The starting design is a 77-residue minibinder modelled against UPF0102 protein AUK58_02385 from Candidatus Moranbacteria. Its second helix lies along a target helix, and its third strand pairs with the edge of a target sheet.

Target sequence: MAKFFVQSLVGSLGEEIGCRYLREKGYKILTTNYCNTLGRRLGEIDIVAEKKKEIVFVEVKTRLGKKEDVIVPEANITKAKLHKLERIASCYLREKNCQTRTYYFDALAIIYDADIKKAFVRHLDHIFL

Starting design: QPVLSSSEAMKKFFELADRLDNGEGIDEVVPFNLTRGGVTEVETIDLRGISSAEAAAAIIKAAAKAIVAQAPIEEPQ

Predicted starting complex, target first:
């Protein structure tokens, strides 16, 4: 339990840091941990947000570490992952009747330094065009 | 129900996590102080009448909120 609790906590830290970061940048948080409700489960989108009437689907990757450990994860997302994210996003858009809205995908790479209690965020805008 | 300080709440969350790991049902309400941007508000998690999985998720989320509430965010160059 303690080990799995800490691992789950890191993910939740990332989501909370991500939501706070996005709000400070003027985004409105629409949903967290969205899963499709119909058909076979496709997966999860960490954060769905909105800015300037555009919807952004945000992937969050979080680790404990130091400032120097922040990595830009562009090369680590496969074509298969992108295809899956598009399918989940389509489900969200249908469920919310937002199919005509402009949307895009972002990523947040987050390091939380537990020693100094500080978060380091790298925001990747418009990944996968 | 006494409102826990941030540090007291964190100790409580770990205690509850251990109790869940031991198979105990949790039937409590946990109010605690959460300070964000210099404003302190009472956050409450209600663990009554929910599954162990739901309780674990709620405790984890509350712990994450408490940790993040005062953590500075920096965009490294």
């Amino acid at each position: 339990m303690a080990k799995f609790f800490v691992q789950s906590l890191v993910g939740s830290l990332g989501e909370e840091i991500g939501c706070r970061y996005l709000r400070e940048k003027g985004y409105k948080i629409l949903t967290t941990n969205y899963c499709n409700t119909l058909g076979r489960r496709l997966g999860e989108i960490d954060i769905v947000a909105e800015k300037k009437k555009e919807i952004v689907f945000v992937e969050v990757k979080t680790r404990l570490g130091k400032k120097e450990d922040v990595i830009v994860p562009e090369a680590n997302i496969t074509k298969a992952k992108l295809h899956k994210l598009e399918r989940i996003a389509s489900c969200y858009l249908r469920e919310k009747n937002c199919q005509t809205r402009t949307y895009y995908f972002d990523a947040l790479a987050i390091i939380y330094d537990a020693d100094i209690k500080k978060a380091f965020v790298r925001h990747l805008d418009h990944i996968f065009l | 129900q006494p409102v826990l300080s941030s540090s007291e709440a964190m100790k409580k969350f770990f205690e509850l996590a251990d109790r869940l790991d031991n198979g105990e049902g949790i039937d409590e309400v946990v109010p605690f102080n959460l300070t964000r941007g210099g404003v302190t508000e009472v956050e409450t998690i209600d663990l009554r009448g929910i599954s162990s999985a739901e309780a674990a998720a709620a405790i984890i989320k509350a712990a994450a909120k408490a940790i993040v509430a005062q953590a500075p965010i920096e965009e490294p160059q």

Binder residues F14, A17, I59 and I60 gather around the target's F5, while A64, I67 and V68 cover a patch that includes the target's L9, L13 and I17. Further along the binder, P72 and E74 make backbone hydrogen bonds to the target strand carrying A119 and V121.

All structures here, and all verdicts on whether a substitution helps, harms or preserves binding, come from computation rather than measurement. Each variant is made from and compared with the baseline, meaning the best design so far.

Problem: Binder residue R48 sits in a loop and has no steady contact with the target. What does R48K do?

Solution: The substitution is predicted to be tolerated, and the starting design remains the baseline. Lysine makes no steady contact either, so exchanging these positive side chains probably leaves the interface undisturbed.

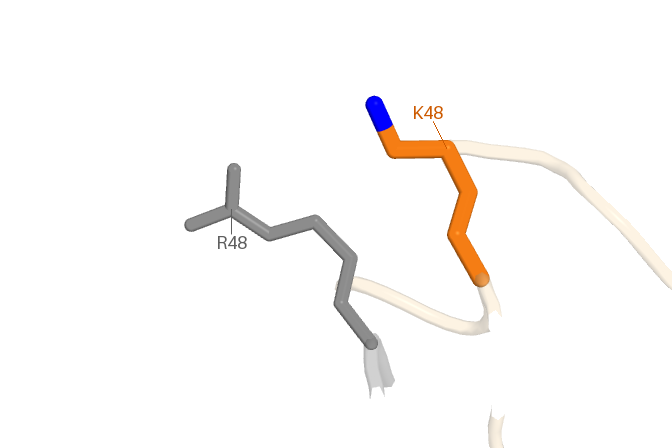
R48K, with the old side chain in gray and the new one in orange; target residues, blue in close-ups, are too distant to be drawn here. Dashes in these pictures mark polar contacts in a single prediction; the text counts only contacts that most of the models share.

Problem: In the binder's second helix, K65 only grazes the target's E16. How does K65R fare?

Solution: Predicted binding is about the same, so lysine stays. Arginine does rest against the target's E16, but this closer contact, with the charge unchanged, apparently adds little.

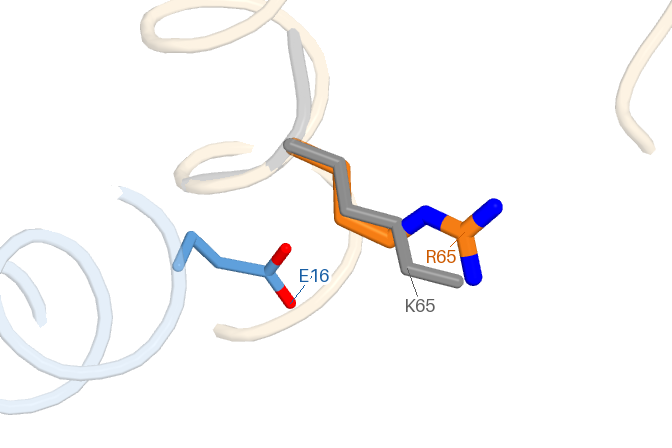
K65R beside the target's E16.

Problem: F14, in the binder's first helix, lies against the target's F5. What follows from F14N?

Solution: This variant is predicted to weaken binding and is set aside. Asparagine touches the target's M1 instead of F5. A small polar amide is probably a poor replacement for an aromatic ring in this hydrophobic cluster.

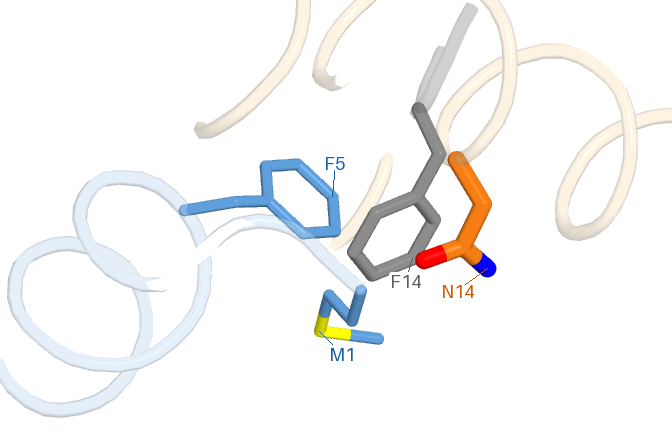
F14N with the target's M1 and F5.

Problem: V30 belongs to the binder's first strand and makes no lasting contact with the target. What happens with V30P?

Solution: The result is a large predicted loss, and valine is retained. Proline has no lasting target contact either, so the contacts do not explain it. Because proline restricts the backbone and lacks the amide hydrogen used in strand pairing, it may disrupt the binder's own fold.

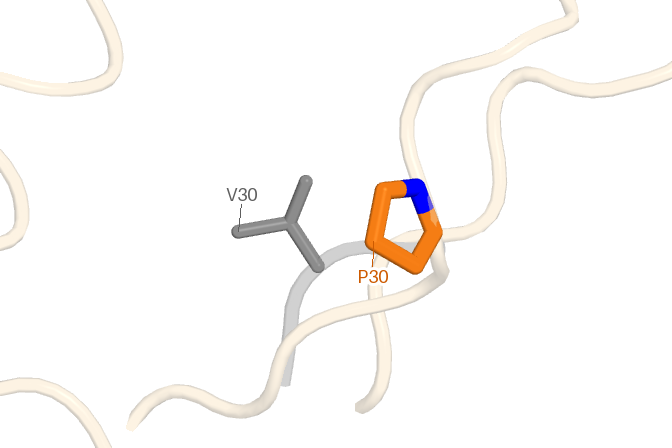
V30P, with the old binder laid onto the new pose and no target residue near enough to draw.

Problem: P76, in the loop after the binder's third strand, touches the target's K67, V70 and F120. What does P76V bring?

Solution: It brings a predicted gain and becomes the baseline. Valine keeps the target's V70 and F120, trades K67 for R122, and forms a backbone hydrogen bond with the target's V121. The likely benefit is that its backbone, unlike proline's, can donate a hydrogen bond and extend the strand pairing.

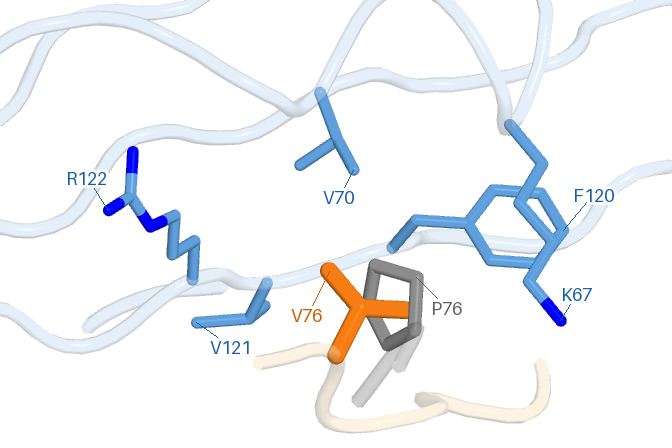
P76V among the target's K67, V70, F120, V121 and R122.

Problem: D18, in the binder's first helix, hydrogen-bonds to the backbone of the target's A2. What is the effect of removing its charge with D18N?

Solution: No appreciable change is predicted, and the baseline stands. Asparagine makes the same hydrogen bond, which suggests that this contact does not need a negative charge.

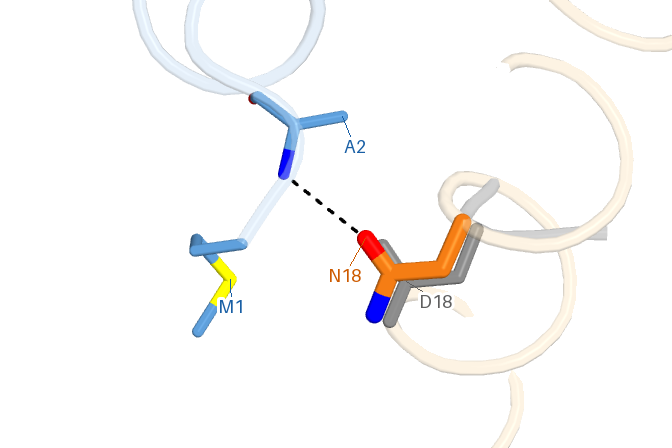
D18N near the target's M1 and A2.

Problem: From the binder's third strand, I73 nestles against the target's I17, R20, Y21 and V121. How does I73L compare?

Solution: Leucine is predicted to be tolerated but is not adopted. It loses the target's I17 while keeping the other neighbours. A hydrophobic side chain of the same size seems adequate despite its different branching.

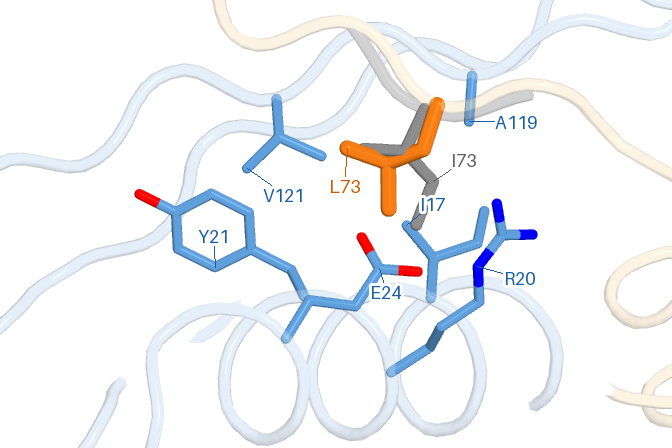
I73L with the target's I17, R20, Y21, E24, A119 and V121.

Problem: The binder's terminal residue, Q77, just brushes the target's R122. What comes of shortening it with Q77N?

Solution: Binding is predicted to hold steady, and glutamine stays. Asparagine makes the same glancing contact, so neither amide is likely to contribute much.

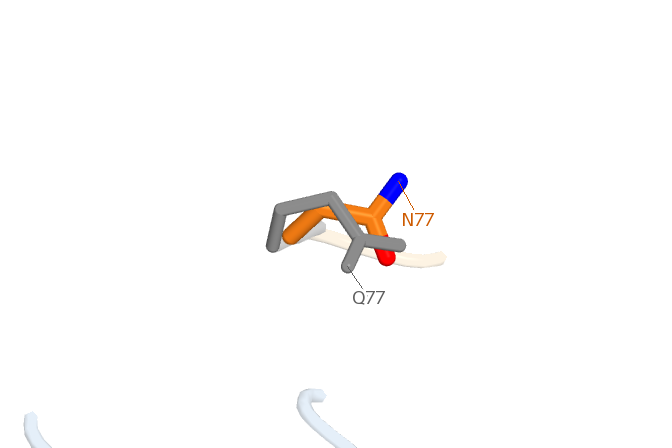
Q77N, with no target residue close enough to be shown.

Problem: E75, on the binder's third strand, rests on and hydrogen-bonds to the target's Y21, and forms a salt bridge with the target's K25. What does an aromatic ring do here, in E75F?

Solution: The substitution is predicted to be damaging and is dropped. Phenylalanine lies against the same target residues, but the hydrogen bond and salt bridge vanish, and the binder's I73 loses contact with the target's Y21. Packing alone apparently cannot replace these matched polar interactions.

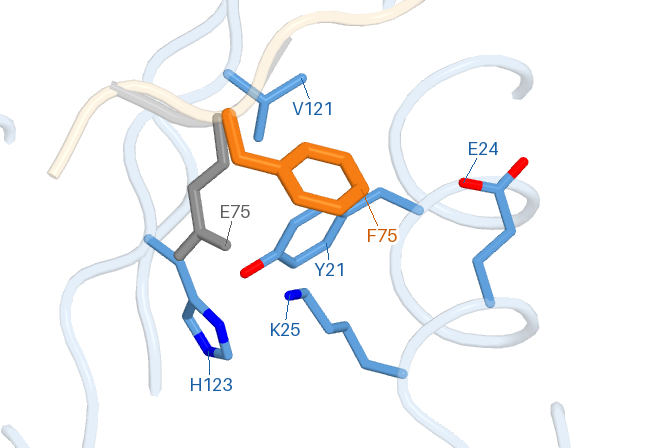
E75F with the target's Y21, E24, K25, V121 and H123.

Problem: In the current baseline, the binder's F14 touches the target's M1 and F5. What should we expect from F14Y?

Solution: The prediction is essentially unchanged, so phenylalanine remains. Tyrosine preserves those contacts. Set beside F14N, this suggests that the position needs a bulky ring or similar packing surface and can accommodate an added hydroxyl.

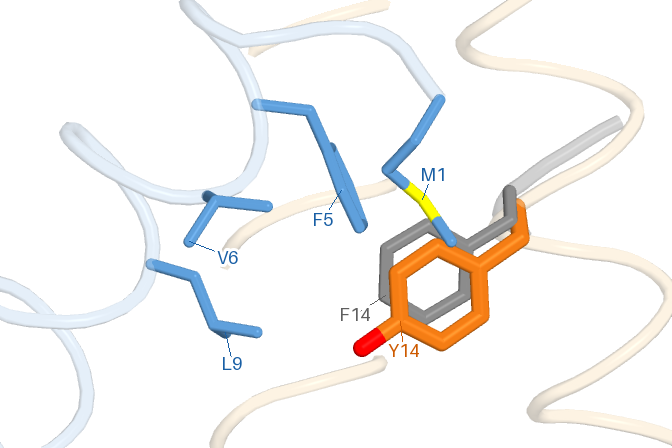
F14Y alongside the target's M1, F5, V6 and L9.

Problem: I67, in the binder's second helix, sits against the target's L9, L13 and Y112. How does the more flexible side chain of I67M perform?

Solution: Neither a gain nor a loss is predicted, and isoleucine is kept. Methionine has the same neighbours and adds a hydrogen bond from its backbone to the target's Y112, while the backbone of the binder's A69 gains one to the target's R20. The preserved hydrophobic packing may matter more than these additions.

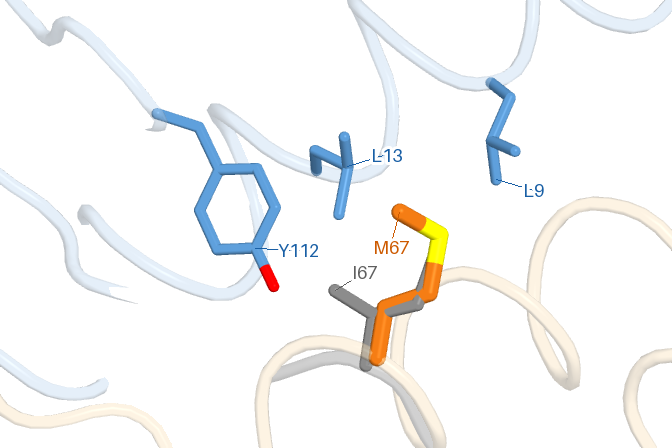
I67M against the target's L9, L13 and Y112.

Problem: P72 begins the binder's third strand, touching the target's K118 and pairing backbones with the target's A119. What does P72E change?

Solution: P72E is predicted to strengthen binding and joins P76V in the baseline. Glutamate keeps the old contacts and adds a backbone hydrogen bond with the target's K117 and a salt bridge with K118, although the binder's I73 loses touch with the target's V121. The gain plausibly combines longer strand pairing with an acidic side chain that reaches the lysine.

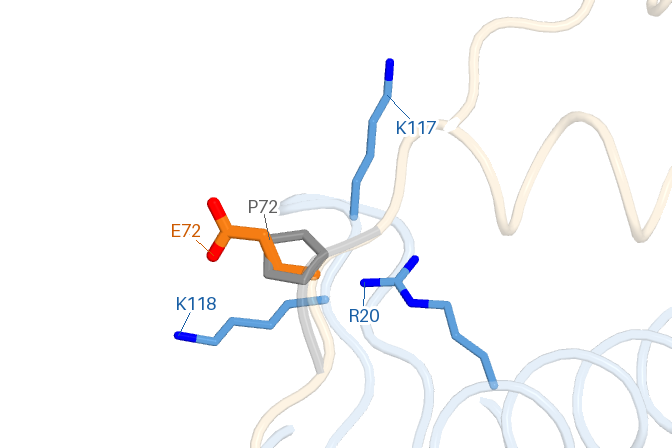
P72E with the target's R20, K117 and K118.

Problem: D21, in the binder's first helix, leans on the target's F4. What happens when D21E lengthens it?

Solution: The longer acid is predicted to be tolerated, and the baseline keeps aspartate. Glutamate touches the target's A2 instead of F4, apparently an even trade in this pose.

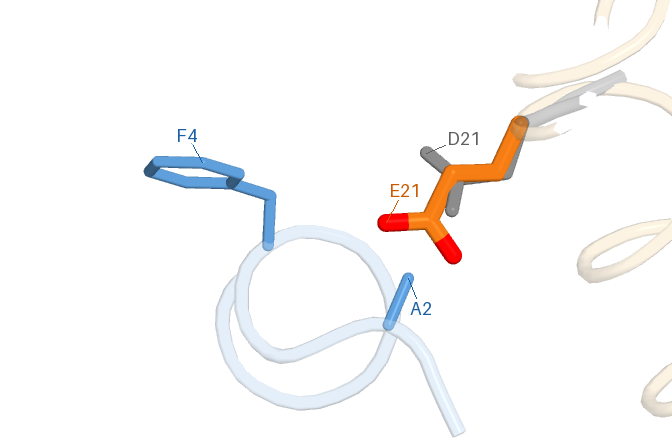
D21E near the target's A2 and F4.

Problem: E74, in the binder's third strand, forms salt bridges with the target's K67 and K118, lies against K118 and F120, and pairs backbones with A119 and V121. What is the outcome of E74W?

Solution: Tryptophan is predicted to be advantageous and is carried forward with P72E and P76V. The salt bridges at this position disappear, but the packing partners and backbone bonds remain, and the pose shifts. The binder's S7 now hydrogen-bonds to the backbone of the target's A114, and the binder's M10 meets the target's L13 and Y112. Meanwhile, binder residues F14, I59 and I60 leave the target's F5.

The broad ring may suit the target's F120 and the hydrocarbon part of K118. With so much moving, however, the gain could also come from the reseated helices.

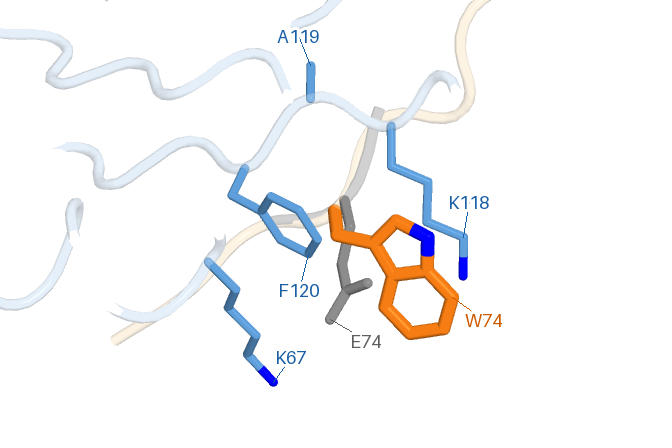
E74W with the target's K67, K118, A119 and F120.

Problem: The binder's E72 now rests on the target's K118 and pairs backbones with K117 and A119. What does the shorter acid of E72D do?

Solution: A predicted loss results, so glutamate stays. Aspartate keeps the backbone bonds but no longer lies against the target's K118. The pose also shifts: binder residues S7 and M10 lose their recently gained contacts, while F14, I59 and I60 return to the target's F5. Side-chain reach therefore seems to matter here, beyond charge and strand pairing.

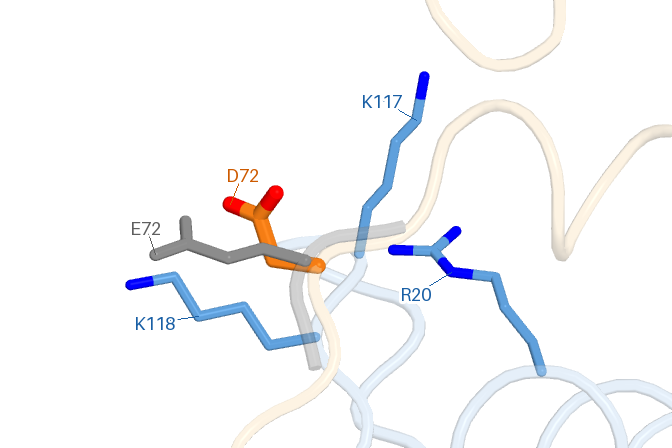
E72D beside the target's R20, K117 and K118.

Problem: The binder's V76 contacts the target's V70, F120 and R122 and shares a backbone hydrogen bond with V121. How does introducing a charge through V76E turn out?

Solution: Predicted binding stays level, and valine is retained. Glutamate lies against the target's F120 and V121 and preserves the backbone bond. That such different side chains perform alike supports the inference that replacing proline here helps mainly through the backbone.

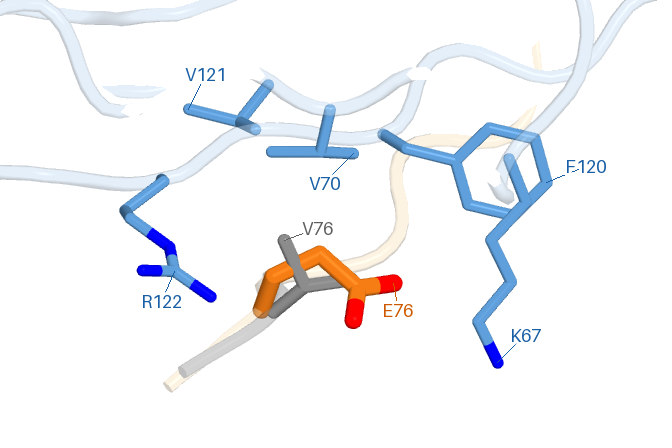
V76E among the target's K67, V70, F120, V121 and R122.

Problem: In the present baseline, the binder's D21 touches the target's K3, F4 and F5 and hydrogen-bonds to the backbone of F4, F5 and V6. What does D21E do in this setting?

Solution: This time it is predicted to weaken binding and is rejected. Glutamate touches only the target's A2, and the pose shifts. The binder's F14 moves onto the target's M1 and F5, and the binder's D18 bonds to the backbone of the target's A2, while binder residues S7 and M10 lose the contacts gained with E74W.

Aspartate probably caps the start of the target helix with a geometry that glutamate cannot match. A substitution that is neutral in one pose can thus be costly in another.

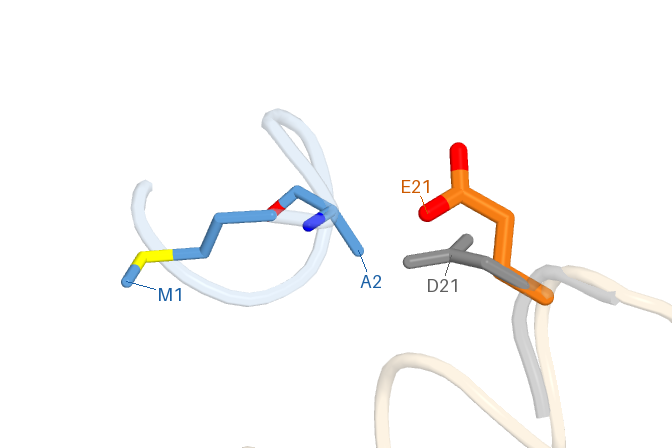
D21E with the target's M1 and A2, the old binder laid onto the new pose.

Problem: K65, in the binder's second helix, now lies against the target's S12 and E16. What follows from K65P?

Solution: Proline is predicted to be damaging, and the baseline is unchanged. It makes no steady target contact, and the binder's K61 also loses its contact with the target's L9. Proline probably distorts the helix as well as removing the reach that lysine and arginine provide.

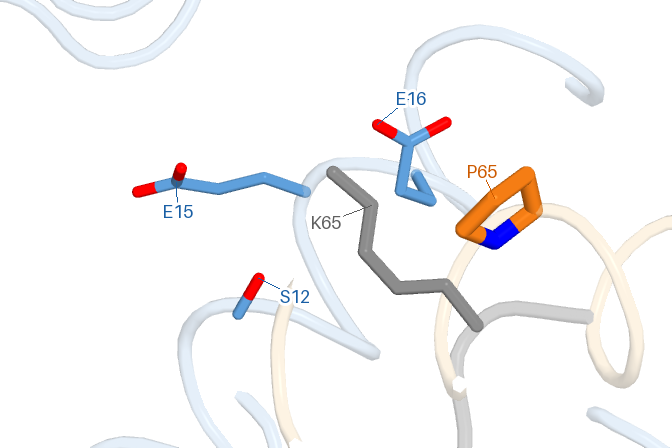
K65P with the target's S12, E15 and E16.

Problem: The binder's F14 now sits among the target's V6, L9, V10, L13 and L64. How does F14Y fare in these surroundings?

Solution: It is again predicted to be tolerated, without displacing the baseline. Tyrosine keeps the target's V6, V10 and L64 but loses L9 and L13, while the binder's K61 gains packing against the target's S8. The ring presumably still covers enough of this hydrophobic patch.

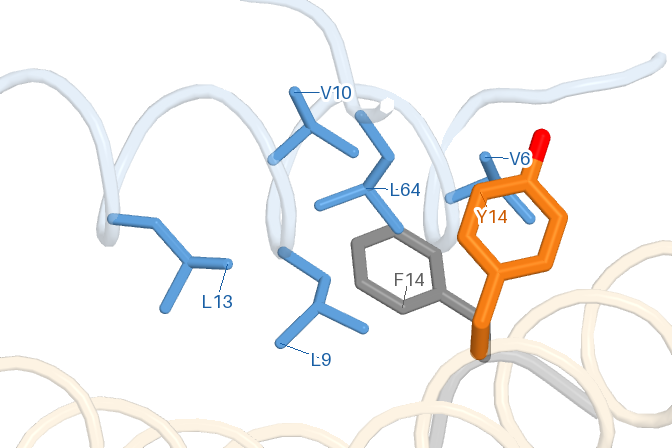
F14Y among the target's V6, L9, V10, L13 and L64.

The best design overall carries P72E, E74W and P76V, which together give a large predicted gain over the start.

Final design: QPVLSSSEAMKKFFELADRLDNGEGIDEVVPFNLTRGGVTEVETIDLRGISSAEAAAAIIKAAAKAIVAQAEIWEVQ

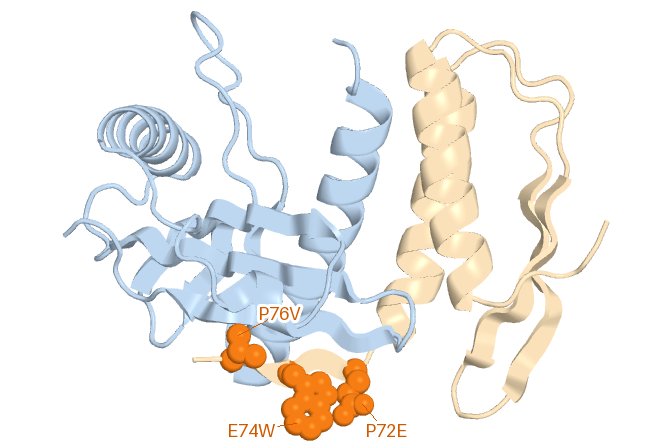
The whole final complex, with the target in pale blue, the binder in pale orange and the side chains that differ from the start as orange spheres.

Against this target, the predictions favor a binder strand that pairs with the target's backbone from K117 to V121, with no proline at binder positions 72 and 76. Along that stretch of the binder, they favor glutamate at 72 to reach the target's K118, isoleucine or leucine at 73, tryptophan at 74 against the target's K118 and F120, and glutamate at 75 for the target's Y21 and K25. Position 76 accepts valine or glutamate, probably because its backbone matters most.

In the binder's helices, the predictions favor an aromatic ring at 14 for the target's hydrophobic helix face, aspartate at 21 to meet the start of that helix in the final pose, and a long side chain such as lysine at 65 near the target's E16. They disfavor a small polar residue at 14, lengthening the acid at 21 in that pose, shortening the acid at 72, and trading the polar contacts at 75 for a ring. Proline is also predicted to be damaging at helix position 65 and especially at strand position 30, even though the latter has no steady contact with the target.